# Antibody Fv design against Target of Nesh-SH3

Target, a fibronectin type-III domain of human Target of Nesh-SH3: KPLQLVVGTLTPSSVFLSWGFLINPHHDWTLPSHCPNDRFYTIRYREKDKEKKWIFQICPATETIVENLKPNTVYEFGVKDNVEGGIWSKIFNHKTVVG

Starting Fv, numbered sequentially along each chain: VH: EVQLVESGGGLVQPGGSLRLSCAASGFTSSHFLMHWVRQAPGKGLEWVASIYNFGGITSYADSVKGRFTISADTSKNTAYLQMNSLRAEDTAVYYCARLNQIPKFYWGQGTLVTVSS VL: DIQMTQSPSSLSASVGDRVTITCRASQSIGDYLAWYQQKPGKAPKLLIYSPNDENSGVPSRFSGSRSGTDFTLTISSLQPEDFATYYCQQLFSRRPTFGQGTKVEIK

In silico complex, binder last:
């Protein structure tokens, strides 16, 4: 079962990523989490242009920041639980803001 | 050029304390997953502690839990290991390792901690 | 904790030999295993990391494989510079434990 990923702008060169199986649109932190916290997740991202290789990050949480991005640029993002048989989330396209 | 530099090692008596530092330079990201890994003389590598400085997420090996505290100063790109109640079996070379992007694994040179009467 | 059991603990081999080192995880870790080479007095050097095992600057004679929880590092034709101790490390959990190491001696 793929994770659901959301991406938000922090600065022209950085974005905030958050993921899970249950995304609470009202940010109710009392809901049970379905995301195990005893293992790493893997993030992948790249400029949407062809020929770019994926950049990978290992993350011990269900949220992170991706830095050193070009402003005004569309990036692709994905996340995967590192469990056996884990699958990549759907690609989330996000354009960084103008600097 | 990216670089990790450990400091703070030395000779200390059992029950004493030391604080190790791992200073990073040349990295373009301010967020990192940092590990302390130690190696006793003639022995293998042993993971000690980890910190992810986004949110201050930490993990500790059972052998050091309650005695060691890992922390980070994001503004200085530096991680720390506060070691209290030191024992002879804590004698080792302590490495810091930054494992943030694959395949970009970076290791410091190590700093020696000797716990002896 | 996930135990990483490495075998053999040491071996001796000649230049040109095929060398195989194994590492078994005590539970599933997916593909998330790293192999390191460490020479005396130096920090460990990453050789292979699954799932991205195409690592620049590592000789092609080093390869990794997996069968379930068993992982294998193979050196297809041992060279004099491959004298070292080799470690596996699981990078699956937040407590990324190491195997005990395999010392490779060149005869």
């Amino acid at each position: 079962k793929p994770l659901q990923l959301v991406v938000g702008t922090l600065t022209p060169s950085s974005v905030f990523l958050s993921w899970g199986f249950l995304i609470n649109p009202h940010h109710d932190w009392t809901l049970p989490s379905h995301c195990p916290n005893d293992r790493f997740y893997t993030i992948r991202y790249r400029e949407k242009d062809k020929e770019k290789k994926w950049i990978f990050q290992i993350c011990p949480a269900t949220e992170t920041i991706v830095e050193n991005l070009k402003p005004n640029t569309v990036y692709e993002f994905g996340v995967k639980d590192n469990v056996e048989g884990g699958i990549w989330s759907k690609i989330f396209n996000h354009k960084t803001v103008v600097g | 050029e990216v670089q990790l530099v450990e400091s703070g090692g030395g000779l200390v008596q059992p029950g004493g304390s030391l604080r190790l530092s791992c200073a990073a330079s040349g990295f373009t990201s301010s967020h990192f997953l940092m590990h302390w890994v130690r190696q006793a003389p003639g022995k293998g590598l042993e993971w000690v502690a980890s910190i992810y400085n986004f949110g201050g997420i930490t993990s500790y090996a059972d052998s050091v839990k309650g005695r060691f505290t890992i922390s980070a100063d994001t503004s200085k790109n530096t991680a720390y290991l506060q070691m209290n109640s030191l024992r002879a079996e804590d004698t080792a070379v302590y490495y810091c390792a930054r494992l943030n992007q694959i395949p970009k694994f970076y290791w410091g040179q190590g700093t020696l901690v000797t716990v002896s009467s | 904790d996930i135990q990483m059991t490495q075998s053999p603990s040491s071996l001796s081999a000649s230049v040109g030999d095929r060398v195989t080192i194994t590492c078994r995880a005590s539970q599933s870790i997916g593909d998330y295993l790293a192999w390191y080479q460490q020479k005396p007095g130096k920090a460990p050097k990453l050789l292979i990391y699954s799932p991205n095992d195409e690592n620049s600057g590592v000789p092609s004679r080093f390869s990794g494989s997996r069968s379930g929880t068993d992982f294998t590092l193979t050196i297809s034709s041992l060279q004099p510079e491959d004298f070292a101790t080799y470690y596996c490390q699981q990078l699956f959990s937040r407590r990324p434990t190491f195997g005990q190491g395999t010392k490779v001696e060149i005869k």

All structures and outcomes here are computed predictions, and none has been confirmed by experiment.

## 1. VH L33F + VL Y32F + VL F92D

VH Leu33 rests against target Phe40 and Ile58, and VL Tyr32 hydrogen-bonds to target Lys80 and Asn82. VL Phe92 contacts target Arg39, Asn82 and Val83 and makes a backbone hydrogen bond with Phe40.

The variant scores far below the starting design, which remains the incumbent. The model cannot place it reliably. Crowding at VH 33, the missing hydroxyl or a charge replacing a ring could each be responsible.

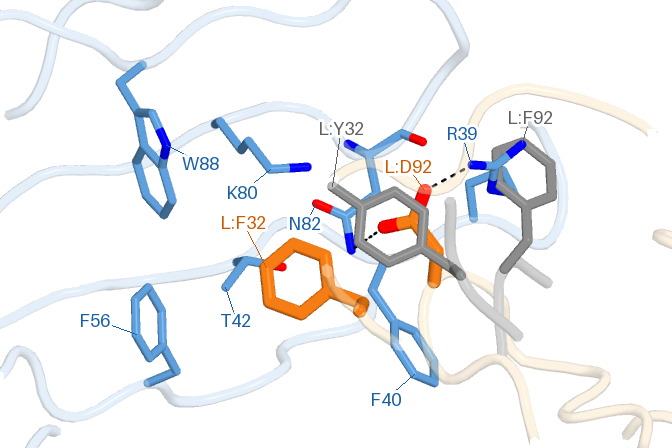
VL F92D and Y32F near target Phe40, Lys80 and Asn82, with old side chains gray, new ones orange and target residues blue. The close-ups each come from a single predicted structure, whose polar contacts are dashed; a bond that most other predictions lack is treated as absent in the text.

## 2. VH L33M + VH N100F + VL S28T + VL G30K

Besides Leu33, this step replaces VH Asn100, whose backbone pairs with target Ile58, and VL Ser28 and Gly30, which graze target Glu84.

The predicted loss is large. No dependable binding mode emerges, so the cause is unclear, though a bulky ring might disturb the backbone pairing.

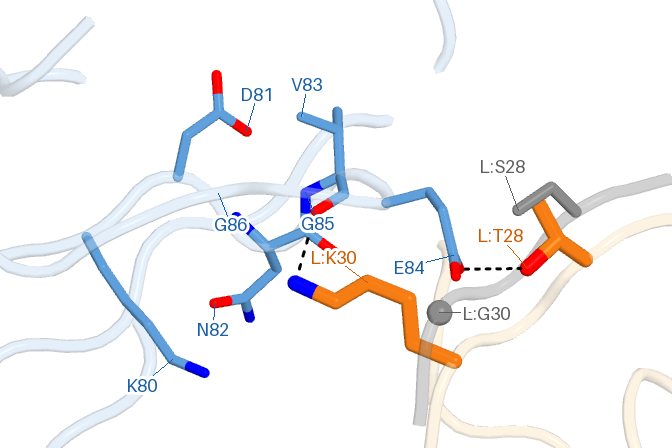
VL G30K and S28T near target Asn82, Val83 and Glu84.

## 3. VH H31N + VL N52D

VH His31 lies against target Ile65 and makes a backbone hydrogen bond to Glu67. VL Asn52 has no regular partner.

The pair ranks level with the incumbent and is not kept. VL Asp52 reaches target Phe56, while VH Asn31 only brushes target Thr64 and Ile65. Gains and losses may cancel.

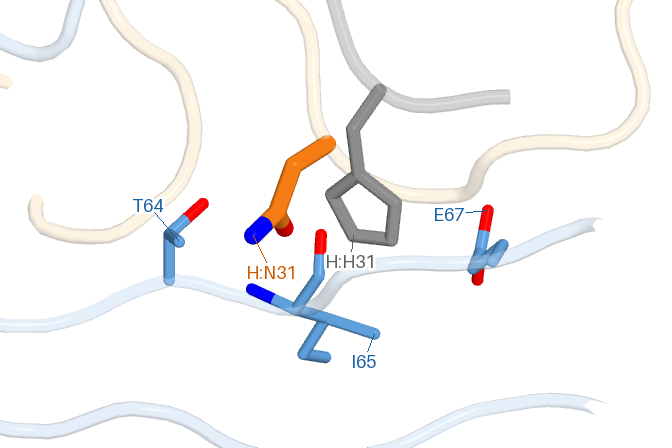
VH H31N beside target Thr64, Ile65 and Glu67.

## 4. VH F54V + VL F92L

VH Phe54 covers target Phe16, Glu63 and Ile65, while VL Phe92 meets target Arg39, Phe40, Asn82 and Val83.

By the model, this variant is less likely to bind, and its placement is uncertain. Shrinking both rings at once may remove too much nonpolar contact.

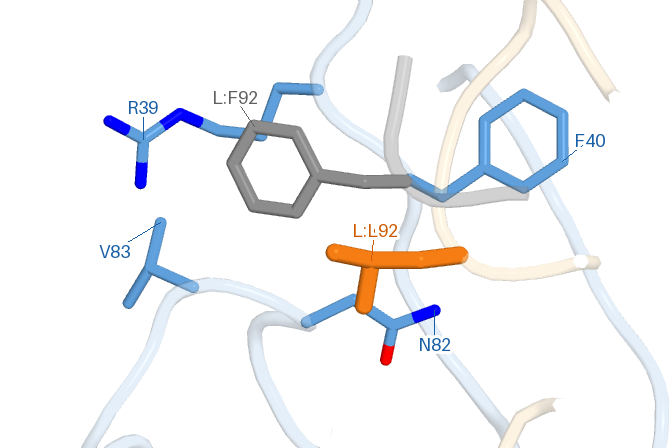
VL F92L among target Arg39, Phe40, Asn82 and Val83.

## 5. VH N100D + VL E54D

VH Asn100 pairs with the target Ile58 backbone, and VL Glu54 makes no lasting contact.

The result is a predicted gain, and both edits enter the incumbent. VH Asp100 preserves the pairing, and VL Asp54 forms a salt bridge with target Lys53. The shorter acid may position its charge better, though neither edit is tested alone.

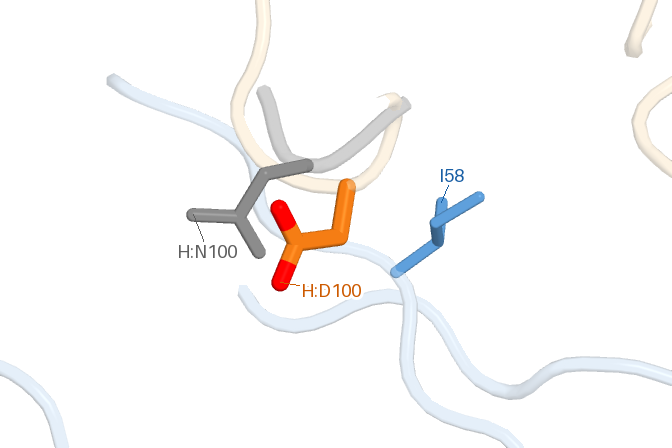
VH N100D beside target Ile58.

## 6. VH T28K + VH I57M + VH D100I + VH I102M

In VH, Thr28 grazes target Glu67 and Ile57 touches target Ala61. Asp100 and Ile102 pair with the backbones of target Ile58 and Phe56, respectively.

This set ranks worse than the incumbent. VH Met102 keeps its backbone bond and Met57 adds target Pro60, but Ile100 loses the bond to Ile58. That broken pairing is the likeliest cost.

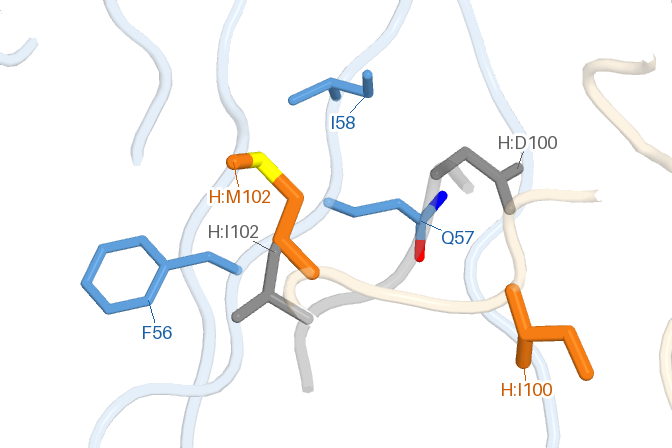
VH I102M and D100I along target Phe56, Gln57 and Ile58.

## 7. VH S30K + VH Y52V + VH F54Y

VH Tyr52 lies over target Cys59, Pro60 and Ala61 and hydrogen-bonds to Thr64 and the Glu63 backbone. VH Phe54 contacts target Phe16 and Glu63, and VH Ser30 skims target Ile65 and Glu67.

The variant is predicted to bind far more weakly, and the model settles on no clear complex. Valine offers neither the ring nor the hydroxyl of Tyr52, making it the main suspect.

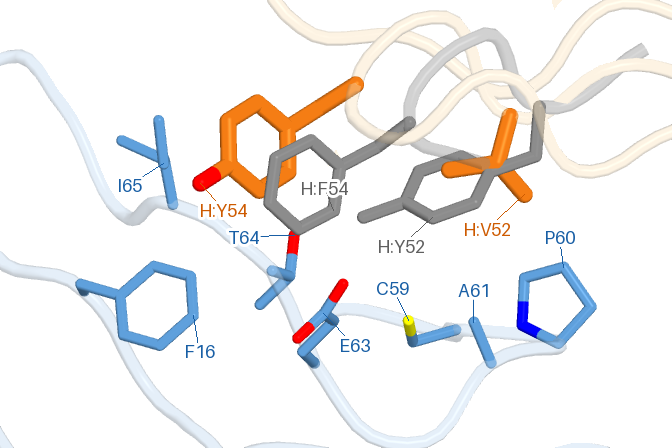
VH Y52V and F54Y near target Phe16, Pro60, Glu63 and Thr64.

## 8. VL S28R + VL G30T + VL D54E + VL R94W

In VL, Ser28 and Gly30 hydrogen-bond to target Glu84, and Asp54 bridges to target Lys53. Arg94 bonds to the backbone of target Asn37 and Asp38 and lies along Arg39, Phe40 and Pro60.

These edits score below the incumbent. VL Arg28 gains a salt bridge to Glu84, but Glu54 loses the one to Lys53, and Trp94 retains only Phe40 and Pro60. The lost polar contacts probably outweigh the new one.

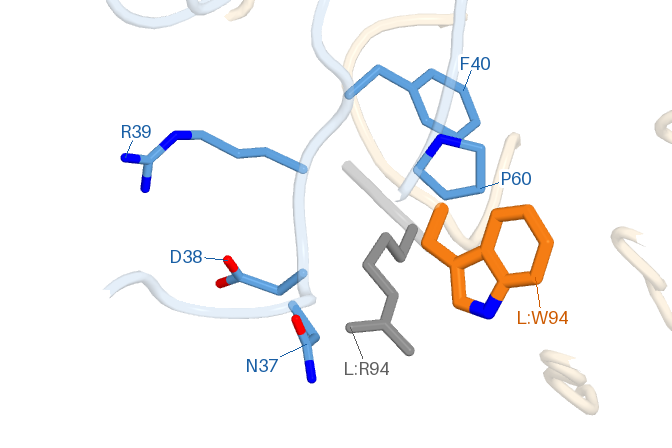
VL R94W beside target Asn37, Asp38, Phe40 and Pro60.

## 9. VH H31N + VH F54L + VH G55K

VH His31 hydrogen-bonds to target Thr64 and the Ile65 backbone. In CDR-H2, Phe54 touches target Phe16 and Glu63, while Gly55 has no partner.

The model finds this variant more likely to bind, and it becomes the incumbent. VH Asn31 keeps the Ile65 bond, Leu54 settles against target Glu63, Thr64 and Ile65, and Lys55 forms a salt bridge with Glu63. Since H31N brought no net gain in step 3, the CDR-H2 edits probably matter more.

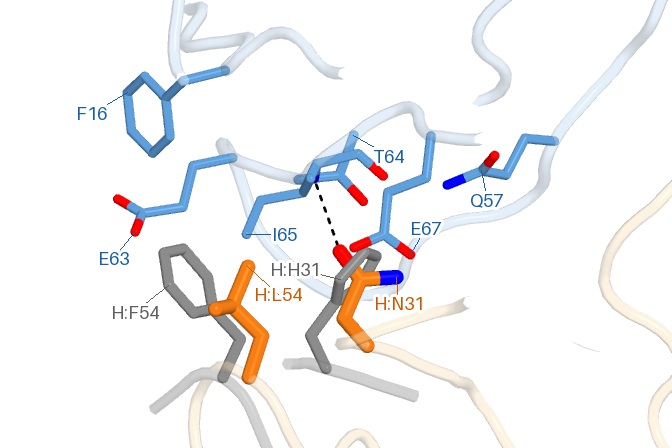
VH H31N and F54L near target Phe16, Glu63, Thr64 and Ile65.

## 10. VH N31R + VH I102L

VH Asn31 touches target Ile65 and bonds to its backbone. VH Ile102 pairs with the target Phe56 backbone and nestles against Phe56 and Ile58.

A predicted loss follows, and neither edit is kept. VH Arg31 adds hydrogen bonds to target Gln57 and Thr64, but both positions give up their nonpolar contacts. Fit may count for more here than extra hydrogen bonds.

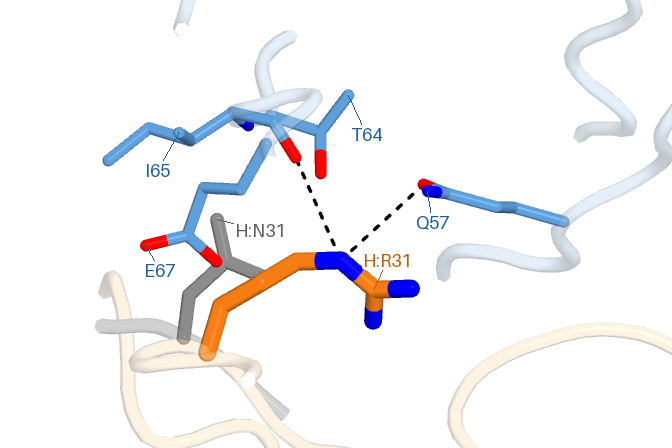
VH N31R near target Gln57, Thr64, Ile65 and Glu67.

## 11. VH F32Y + VH F105Q + VL P51I + VL N52D

VH Phe32 and Phe105 and VL Pro51 and Asn52 all lack persistent contact with the target.

The combination ranks better and is carried forward. VL Ile51 and Asp52 both meet target Phe56, and VH Tyr32 reaches target Gln57 and Glu67, while VH Gln105 touches nothing. Recruiting idle positions around the Phe56 strand plausibly explains the gain.

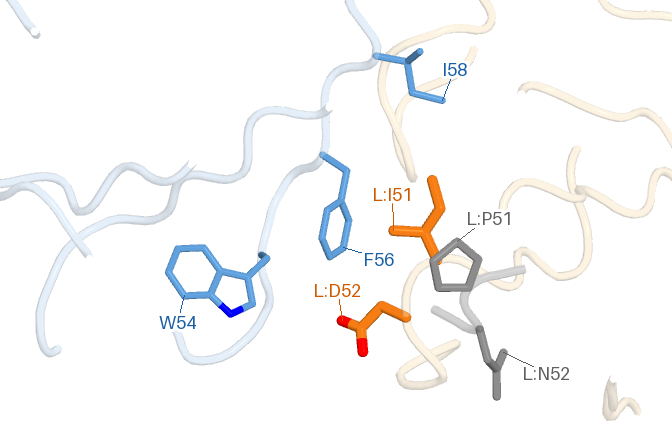
VL P51I and N52D near target Trp54, Phe56 and Ile58.

## 12. VH K55G + VH I102L

VH Lys55 touches target Ala61 and bridges to Glu63. VH Ile102 pairs with the target Phe56 backbone.

The variant scores far below the incumbent. VH Leu102 holds the backbone bond, but Gly55 loses contact and neighbouring Leu54 leaves target Thr64 and Ile65. The missing salt bridge probably contributes, although I102L also features in the loss at step 10.

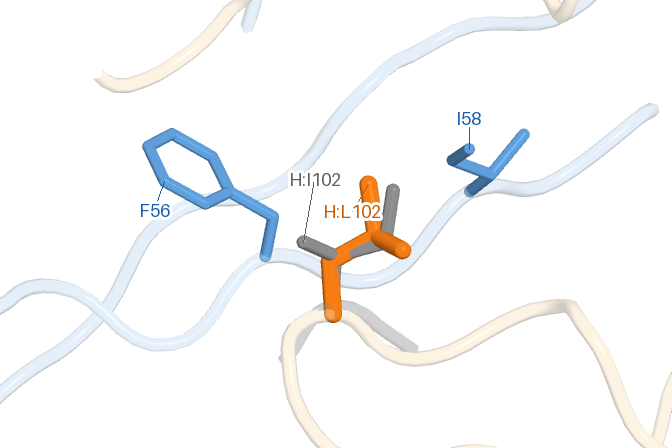
VH I102L beside target Phe56 and Ile58.

## 13. VH S29V + VH L33I

VH Ser29 has no target partner, and VH Leu33 contacts target Phe40 and Pro60.

This pair is predicted to bind more tightly and joins the incumbent. VH Val29 stays clear of the target, Ile33 keeps only Pro60, and VH Lys104 picks up target Ile55 as some CDR-H2 contacts fade. The contacts do not explain the gain; the β-branched residues might steady CDR-H1.

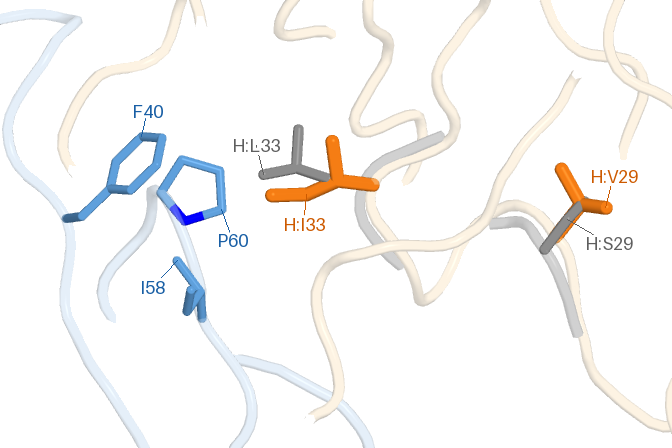
VH L33I and S29V, with target Phe40, Ile58 and Pro60.

## 14. VH N53S + VL N55H

Neither VH Asn53 nor VL Asn55 regularly touches the target.

The ranking is essentially unchanged, so the incumbent stays. Both replacements also remain out of contact, which may be why they matter little.

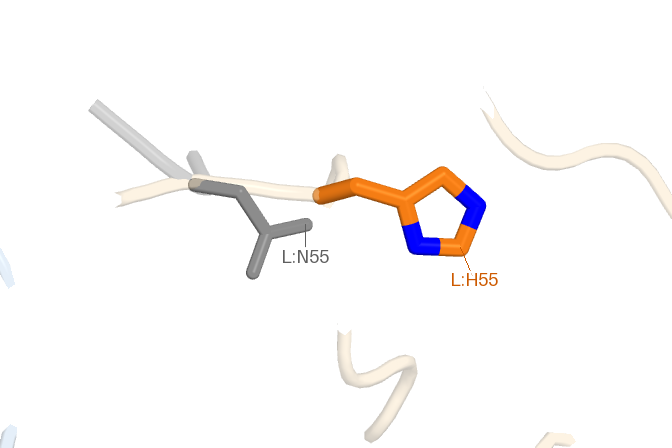
VL N55H, with no target residue close enough to draw.

## 15. VH T28D + VH Y32S + VH K55L + VL I51Y

VH Thr28 and Tyr32 hydrogen-bond to target Glu67, and VH Lys55 bridges to target Glu63. VL Ile51 sits against target Thr42 and Phe56.

By the model, the variant is less likely to bind. VH Ser32 and VL Tyr51 lose contact, VH Leu55 touches Glu63 without a charge, and VH Asp28 keeps only a backbone bond to Glu67. Weaker complementarity to the two glutamates probably accounts for part of the loss.

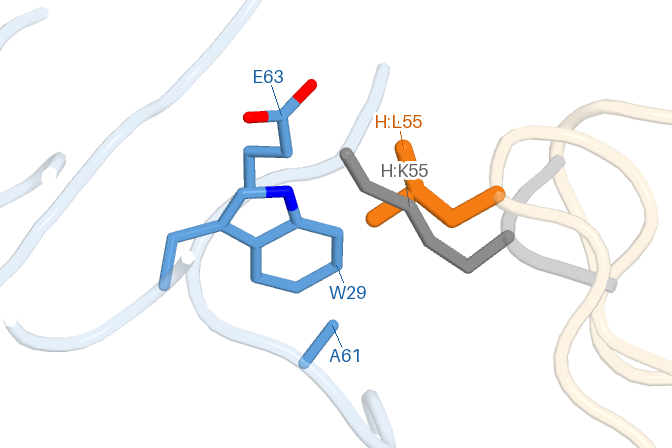
VH K55L near target Trp29, Ala61 and Glu63.

## 16. VH N53S + VH L99I + VL D53G

VH Asn53, VH Leu99 and VL Asp53 make no sustained target contact.

The variant scores about the same as the incumbent and is not adopted. None of the new residues engages the target, and a salt bridge appearing between VL Asp52 and target Arg44 brings no evident net benefit.

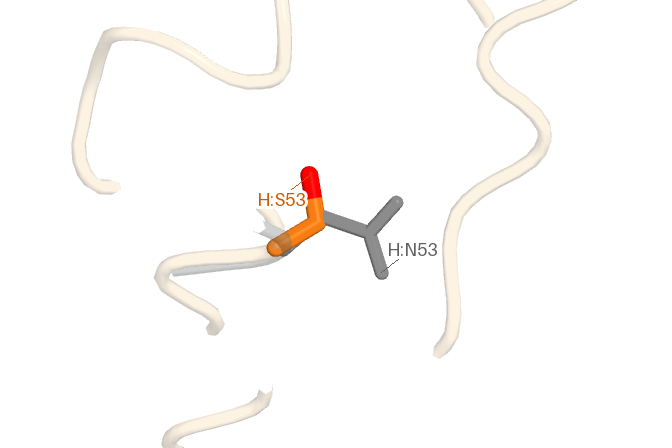
VH N53S, with no target residue near enough to show.

## 17. VH Y52S + VL F92V

VH Tyr52 covers target Cys59 and Pro60 and bonds to Thr64 and the Glu63 backbone. VL Phe92 now only skims target Phe40 and Asn82.

The predicted loss is large. VH Ser52 loses the hydrogen bonds and merely grazes Pro60, while VL Val92 stays marginal. Together with step 7, this suggests that small residues cannot stand in for Tyr52.

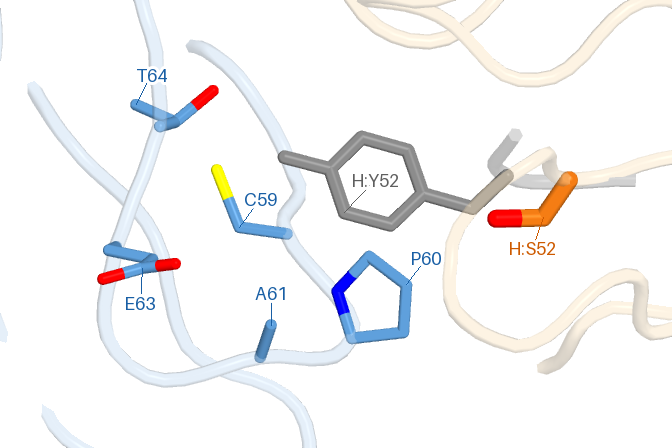
VH Y52S beside target Cys59, Pro60, Glu63 and Thr64.

## Final design

The best design is the incumbent from step 13: VH: EVQLVESGGGLVQPGGSLRLSCAASGFTVSNYIMHWVRQAPGKGLEWVASIYNLKGITSYADSVKGRFTISADTSKNTAYLQMNSLRAEDTAVYYCARLDQIPKQYWGQGTLVTVSS VL: DIQMTQSPSSLSASVGDRVTITCRASQSIGDYLAWYQQKPGKAPKLLIYSIDDDNSGVPSRFSGSRSGTDFTLTISSLQPEDFATYYCQQLFSRRPTFGQGTKVEIK

It carries VH S29V + H31N + F32Y + L33I + F54L + G55K + N100D + F105Q and VL P51I + N52D + E54D. It ranks far better than the start, with a confidently predicted interface.

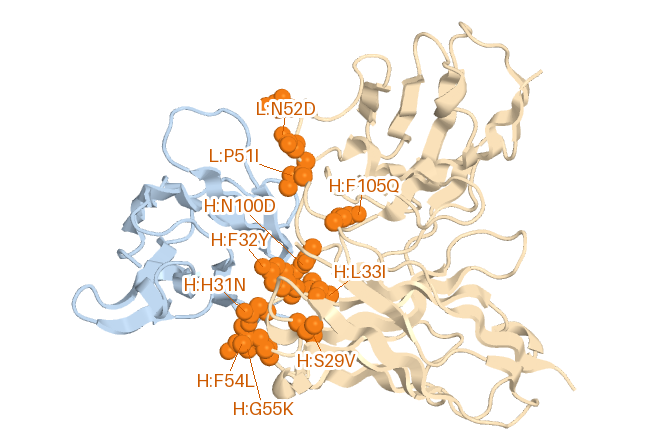
The final complex, with the target pale blue, the Fv pale orange and side chains that differ from the start as orange spheres.

## What the target wants

The predictions favor a CDR-H3 that pairs backbone to backbone with target Phe56 and Ile58, through VH Ile102 and Asp100, with Gln101 between them hydrogen-bonding to target Tyr45 and Gln57. A branched nonpolar residue, VL Ile51, helps cover target Phe56.

On one flank, the model prefers tyrosine at VH 52 over target Pro60, a positive charge at VH 55 for target Glu63, and hydrogen-bond donors at VH 28, 31 and 32 for target Glu67. On the other, VL Tyr32 offers its hydroxyl to target Lys80 and Asn82, and VL Arg94 lies along the target's Asn37–Phe40 loop.

Because edits always come in groups, single-position advice is an inference. The predictions argue against shrinking VH Tyr52, removing the charge at VH 55, placing large nonpolar residues at VH 100, and replacing VH Ile102, VL Phe92 or VL Arg94.